Fitting a minibinder to an alkylhydroperoxidase

How does a small protein grip a surface where oily side chains lie among charges and amides? Covering the oily parts is favorable, but polar groups stripped of water need new partners. That is the problem posed by a mostly helical site on our target, an alkylhydroperoxidase from Pseudoalteromonas.

Target sequence: MHSINYHQLAPNALNILLQQEAYLKNAFNDSQWLSLTLWDLVKMRVSQMNRCAYCIEMHSQSALAQGESLERLLALNAWQNSSLFTKSEKAILHWAERITNNADVGSEELSELREHLDERSICDLTFAINAINSWNRVARAFNS

Starting binder, 75 residues: NKKKELLEMIQMMLEKLEYFLSALRKVRKEAKDEGDDDLAASAAKVIFKATVPLVFFEHEDFFLRRQLRKEEDDD

The predicted pose of the binder on its target:
Amino acid sequence: MHSINYHQLAPNALNILLQQEAYLKNAFNDSQWLSLTLWDLVKMRVSQMNRCAYCIEMHSQSALAQGESLERLLALNAWQNSSLFTKSEKAILHWAERITNNADVGSEELSELREHLDERSICDLTFAINAINSWNRVARAFNS
Amino acid sequence: NKKKELLEMIQMMLEKLEYFLSALRKVRKEAKDEGDDDLAASAAKVIFKATVPLVFFEHEDFFLRRQLRKEEDDD
């Protein structure tokens, strides 16, 4: 076997990640400011940045099943220059990119998010961004 | 064929869990609307515990479907 089967060898570590996924699913589903569609969009963009083919396949299928347009998914890697995304979505994607790149974030970036999200949603969004980065890294490390 | 049987069972479980979660969310909303904070908190706990197997089955469904596509492509 060329790759490591982490589903079989580390099921308890995976279960911890799945419990966070369950929290985030409910947080995005129940929010006035976030949504399951937005969560898939963020997961898709971060997966593109981390070049996780497995994750891109998973999250694109989930997004389409939730009613996302193929046109928006195809334009996602160029979201800044696209009229297909709202100002709120662009602020969220900007935040996701900065966190993923380990770029400095400060009061300016946070102030932009506050125009669109309450503080609880900013926390949930930030944990969601970190969660997908973690999933991407595991999937890429073991070629799942 | 055994993989397809497991996949079918997983998909049935997903349907039932989503229906169950939808019903539980209605209970939580009604409890909140009536001011029954204890029932709303109880419903929230059940919703979280039921969401864990849901996300597990979602990941397994995707994994198995992807494996089946690879096997069909190899034929």

All structures here, and all gains, losses and ties, are computed rather than measured. Each candidate makes substitutions in the baseline, the best binder so far, and replaces it only by ranking better.

Binder Phe56, on the second helix, rests against target Leu18. What does adding a hydroxyl, Phe56→Tyr, do?

Prediction: It is harmless but brings no gain, so the baseline stays. Tyrosine keeps the Leu18 contact, and its hydroxyl apparently adds little.

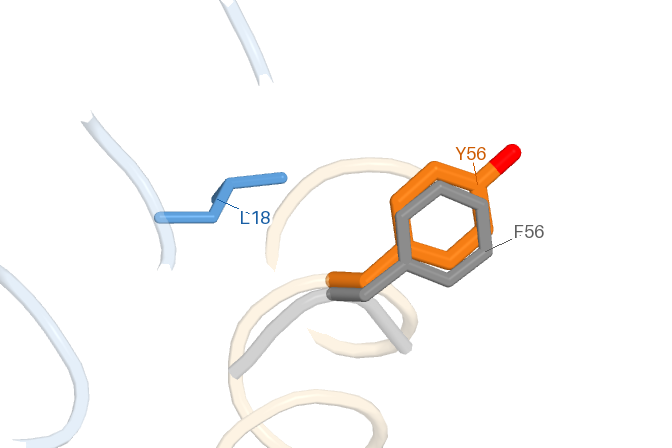
Phe56→Tyr beside target Leu18, with the old side chain gray, the new one orange and the target blue. These views use one predicted model apiece and draw its polar contacts as dashes; the text goes by what most predictions agree on, which may be fewer bonds.

Binder His59 touches target Leu18, Met58 and Trp135. How does His59→Arg fare?

Prediction: It ranks better and becomes the baseline. Arginine leaves Leu18 but lies against Met58 and Trp135, perhaps because its long stem and flat cationic tip suit methionine and an aromatic ring.

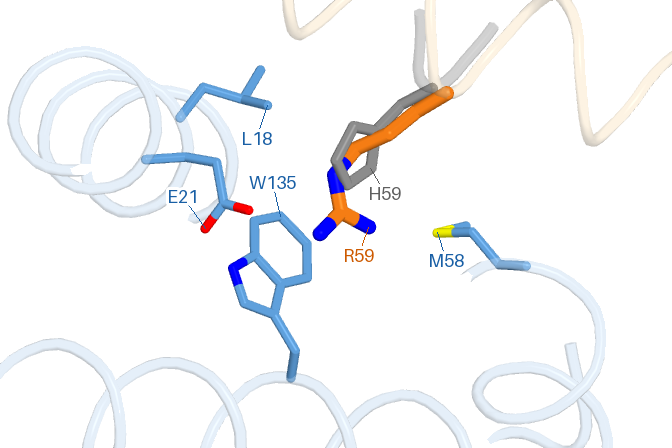
His59→Arg with target Leu18, Glu21, Met58 and Trp135.

Binder Phe63 grazes target Tyr54, and binder Arg65 hydrogen-bonds to target Gln61. What follows from Phe63→Leu + Arg65→Ala?

Prediction: The pair is very harmful, and no reliable bound arrangement emerges. Losing the hydrogen bond may contribute, but neither substitution is tested alone.

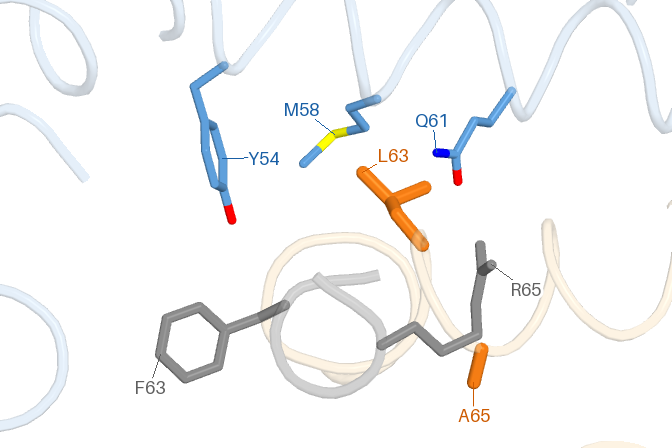
Phe63→Leu + Arg65→Ala laid onto the baseline pose, near target Tyr54, Met58 and Gln61.

Ile10 and Phe20, on the binder's first helix, make no lasting target contact. Does Ile10→Val + Phe20→Lys matter?

Prediction: The effect is positive, and both are carried forward. Neither new residue engages the target, so contacts do not explain the gain.

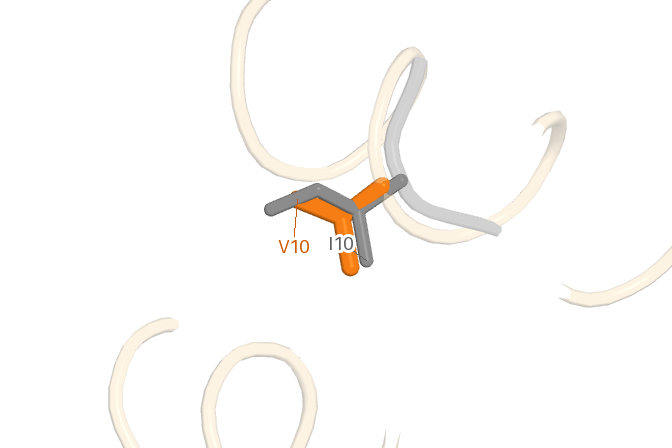
Ile10→Val, with no target residue near enough to draw.

Binder Phe48 covers target Gln19, Ala22 and Tyr23, while binder Glu60 brushes target His7. What about Phe48→Tyr + Glu60→Trp?

Prediction: The effect is neutral, and the baseline stands. Tyr48 hydrogen-bonds to the Gln19 backbone, Trp60 finds no steady partner, and binder Arg59 gains a salt bridge to target Glu21. The new bonds may only repay the cost of shedding water.

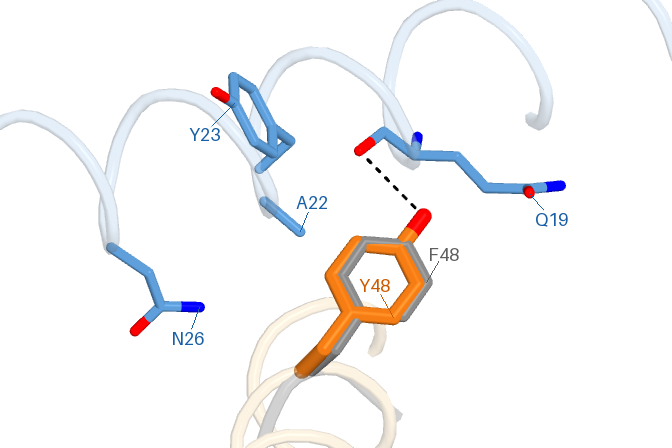
Phe48→Tyr with target Gln19, Ala22, Tyr23 and Asn26.

Binder Thr51 nestles among target Ala22, Lys25 and Asn26, hydrogen-bonding to the last. Binder Arg66 touches target Tyr54 and forms a salt bridge with target Glu57. Where does Thr51→Tyr + Arg66→Thr rank?

Prediction: Far worse. Tyr51 bonds to target Asn29 instead, binder Arg25 also loses its bond to Asn26, and Thr66 gives up the salt bridge. Disrupting polar contacts at both ends of the site is a plausible cause.

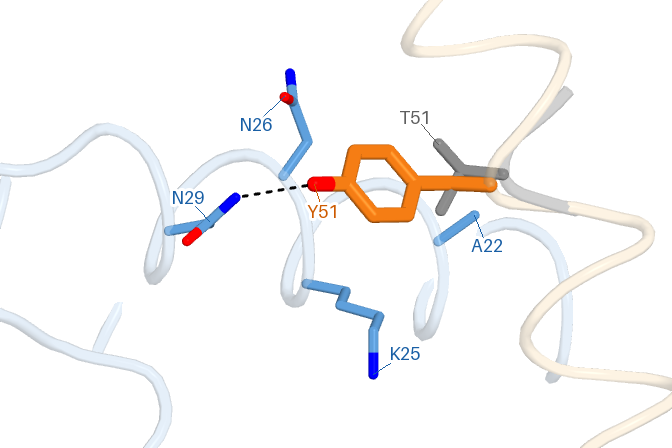
Thr51→Tyr with target Ala22, Lys25, Asn26 and Asn29.

Binder Phe62 sits among target Tyr54, Glu57, Met58 and Gln61, and binder Arg69 pairs with that glutamate. What does Phe62→Tyr + Arg69→Lys do?

Prediction: The candidate is expected to bind worse. Tyr62 adds a hydrogen bond to Glu57, and others appear elsewhere, but Lys69 loses the salt bridge and binder Arg66 no longer packs against Glu57. Those losses may outweigh the additions.

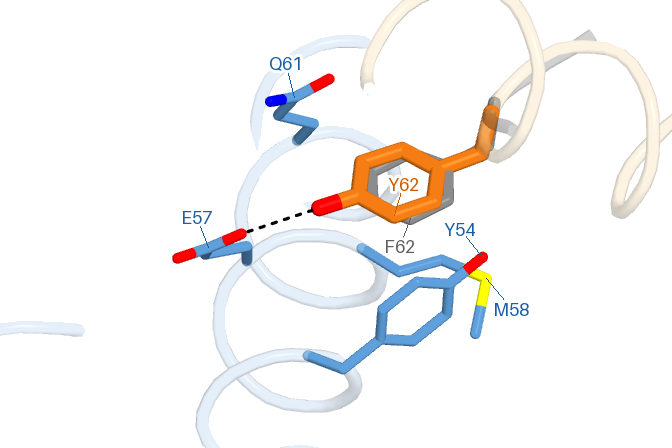
Phe62→Tyr among target Tyr54, Glu57, Met58 and Gln61.

Binder Leu54 leans on target Lys25. What happens with an opposite charge, Leu54→Glu?

Prediction: The rank is about the same, so leucine stays. Glutamate forms a salt bridge with Lys25, seemingly worth about as much as the packing it replaces.

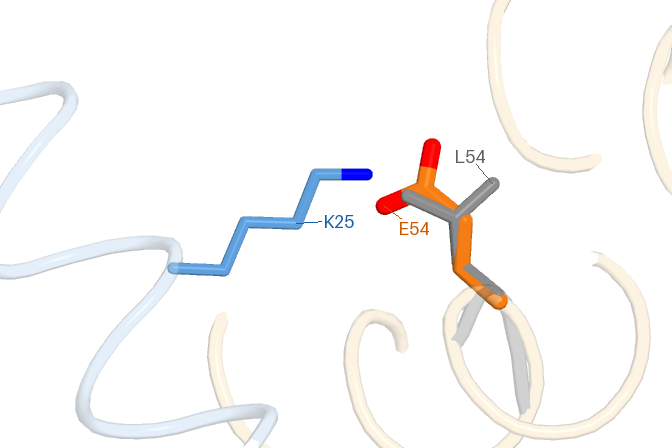
Leu54→Glu beside target Lys25.

Binder Ile47 skims target Asn26, Val52 meets target Gln19 and Ala22, Phe56 meets target Leu18, and Arg59 meets target Met58 and Trp135. How does Ile47→Leu + Val52→Leu + Phe56→Leu + Arg59→Phe fare?

Prediction: Computed affinity is much lower. Leu47 settles against Asn26 and Phe59 keeps arginine's partners, but Leu52 shifts from Ala22 to Leu18, which Leu56 now scarcely reaches. A poorer central fit could be responsible, as could losing the arginine.

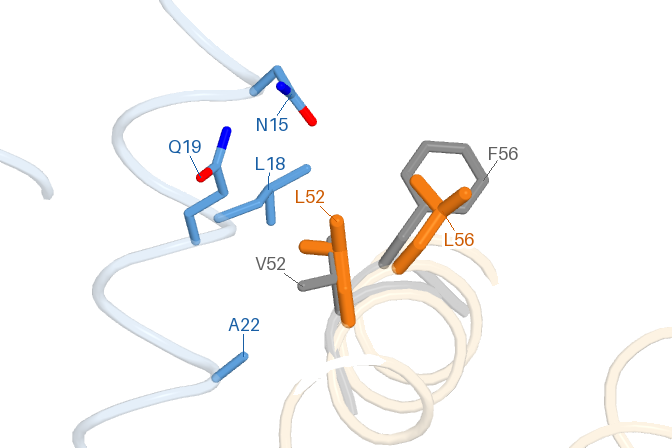
Val52→Leu + Phe56→Leu with target Asn15, Leu18, Gln19 and Ala22.

Return to binder Phe62, surrounded by target Tyr54, Glu57, Met58 and Gln61. What is the effect of Phe62→Ile?

Prediction: Strongly negative. Isoleucine retains only Met58, and binder Arg65 loses its bond to Gln61. A short, branched side chain probably cannot span the surface that a flat ring covers.

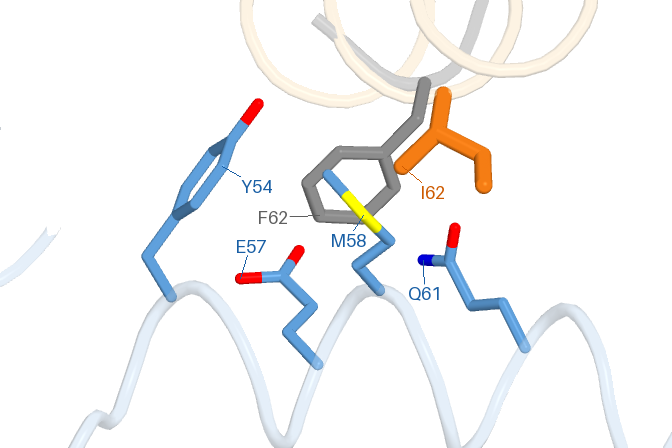
Phe62→Ile among target Tyr54, Glu57, Met58 and Gln61.

Binder Glu58 forms a salt bridge with target Lys25. What comes of Glu58→Pro?

Prediction: It is very harmful, leaving no trustworthy model of the complex. Proline removes the charge and lacks the backbone hydrogen a helix uses, so it likely distorts the main binding helix.

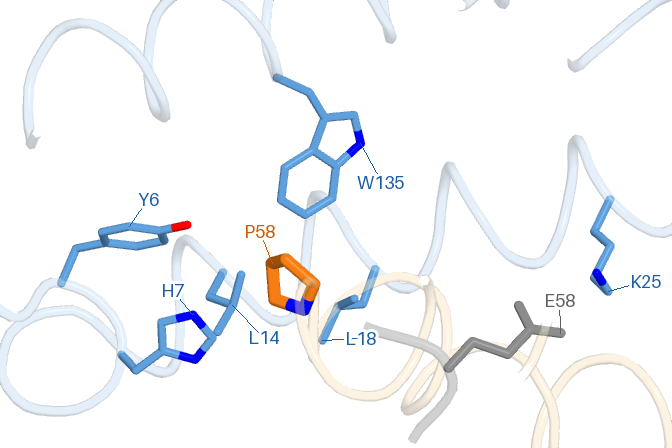
Glu58→Pro laid onto the baseline pose, near target residues including Leu18, Lys25 and Trp135.

Binder Arg25 reaches from the first helix to hydrogen-bond with target Asn26, while binder Leu54 touches target Lys25. What about Arg25→Ile + Leu54→Ala?

Prediction: It ranks far worse. Ile25 only brushes target Asn29, and Ala54 has no lasting contact. Both side chains appear too short to reach the old partners, though their shares of the loss are unknown.

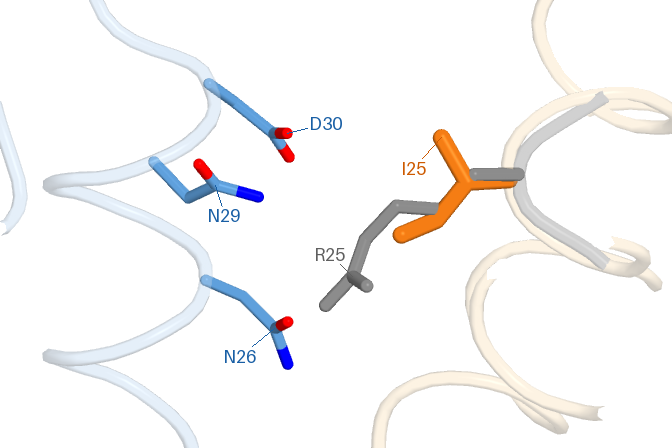
Arg25→Ile with target Asn26, Asn29 and Asp30.

Binder Val52 sits against target Gln19 and Ala22. How does the larger ring of Val52→Phe do?

Prediction: It is expected to bind much worse. The ring meets target Asn15, Leu18 and Gln19 but leaves Ala22, as leucine did. This suggests a space sized for a small side chain.

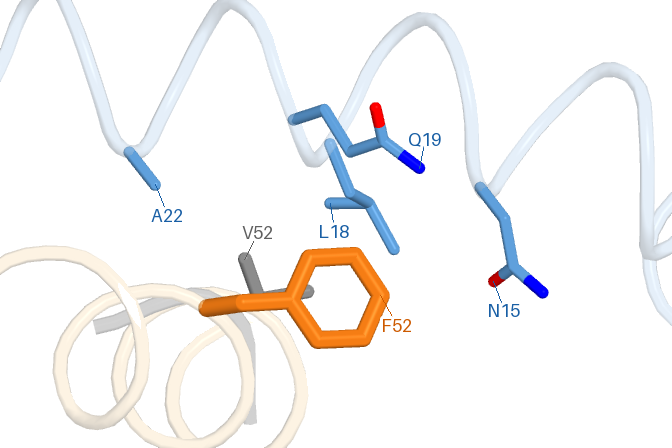
Val52→Phe with target Asn15, Leu18, Gln19 and Ala22.

Binder Arg25 bonds to target Asn26, and binder Phe48 covers target Gln19, Ala22 and Tyr23. What follows from Arg25→Asn + Phe48→Thr?

Prediction: Modelled affinity is lower. Asn25 has no steady partner and Thr48 merely grazes Asn26, so the lost hydrogen bond and lost aromatic packing may both count.

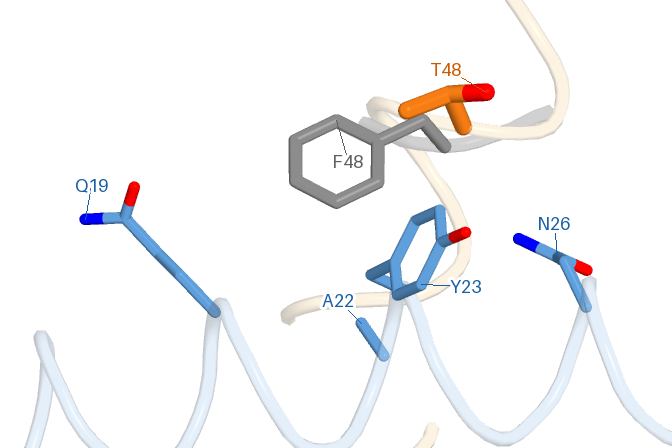
Phe48→Thr with target Gln19, Ala22, Tyr23 and Asn26.

Binder Arg25 and Arg65 bond to target Asn26 and Gln61 respectively, while binder Phe62 and Arg66 both touch target Tyr54 and Glu57. What does Arg25→Glu + Phe62→His + Arg65→Phe + Arg66→Phe do?

Prediction: The effect is strongly negative, and the binder cannot be placed with confidence. Removing several arginine contacts together is a likely contributor.

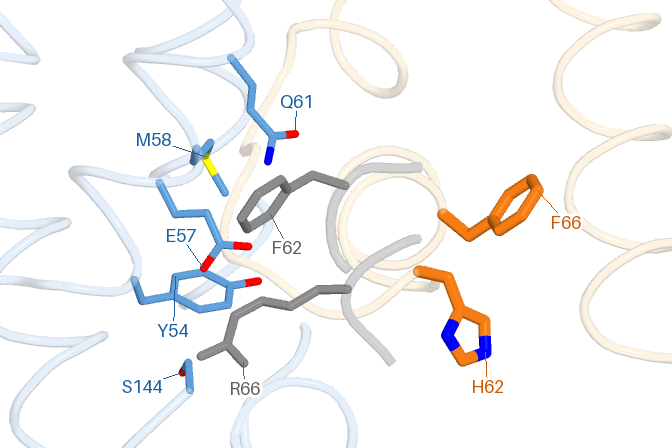
Phe62→His + Arg66→Phe laid onto the baseline pose, near target Tyr54, Glu57, Met58, Gln61 and Ser144.

Binder Met13 and Asp73 have no steady target contact, Phe56 rests on target Leu18, and Phe63 skims target Tyr54. How does Met13→Gln + Phe56→Tyr + Phe63→Tyr + Asp73→Ala fare?

Prediction: The set is helpful and becomes the baseline. Tyr56 keeps Leu18, Tyr63 lies against target His2, and binder Glu60 gains a hydrogen bond to target His7. Since Phe56→Tyr alone was neutral, these histidine contacts may explain the gain, although Gln13 and Ala73 could act from outside the interface.

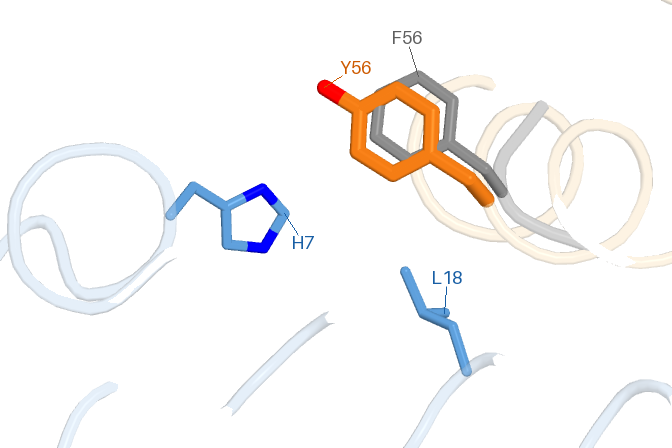
Phe56→Tyr with target His7 and Leu18.

Binder Leu54 touches target Lys25 and Glu60 bonds to target His7, while binder Tyr19 and Asp75 lack steady target partners. What about Tyr19→Val + Leu54→Glu + Glu60→Met + Asp75→Asn?

Prediction: The set is harmless, but is not kept. Glu54 pairs with Lys25, the His7 bond disappears, and Val19 and Asn75 stay unengaged. That bond therefore seems dispensable.

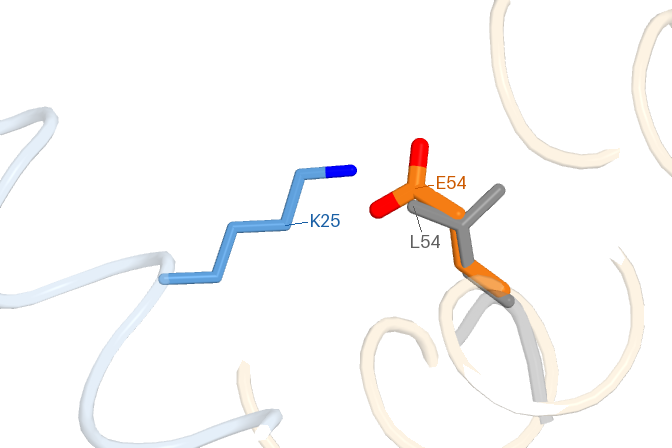
Leu54→Glu beside target Lys25.

The best design overall carries Ile10→Val + Met13→Gln + Phe20→Lys + Phe56→Tyr + His59→Arg + Phe63→Tyr + Asp73→Ala. It is predicted to bind far better than the start, with a confidently modelled interface.

Final sequence: NKKKELLEMVQMQLEKLEYKLSALRKVRKEAKDEGDDDLAASAAKVIFKATVPLVYFEREDFYLRRQLRKEEADD

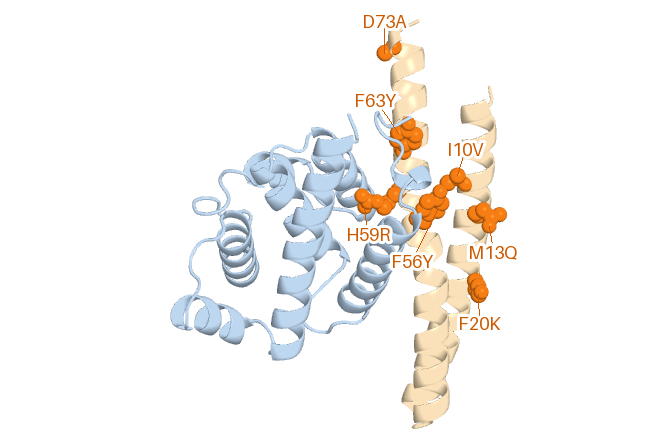
The final complex, with the target pale blue, the binder pale orange and side chains that differ from the start as orange spheres.

What, then, does this target want? The predictions favor an unbroken second helix, with binder Phe48, Thr51, Val52 and Val55 gathered around target Ala22. They favor a small side chain at binder position 52, aromatic rings at 48, 56 and especially 62, and arginine over histidine at 59. Tyrosine at 63 may help.

Around that core, they favor long polar side chains: binder Arg25 for target Asn26, Glu58 for target Lys25, Arg65 for target Gln61, and Arg66 and Arg69 for target Glu57, though most of this evidence comes from combined substitutions. Binder position 54 accepts leucine or glutamate, and 60 is tolerant. The predictions argue against bulk at 52, isoleucine at 62, proline at 58 and stripping away the flanking arginines.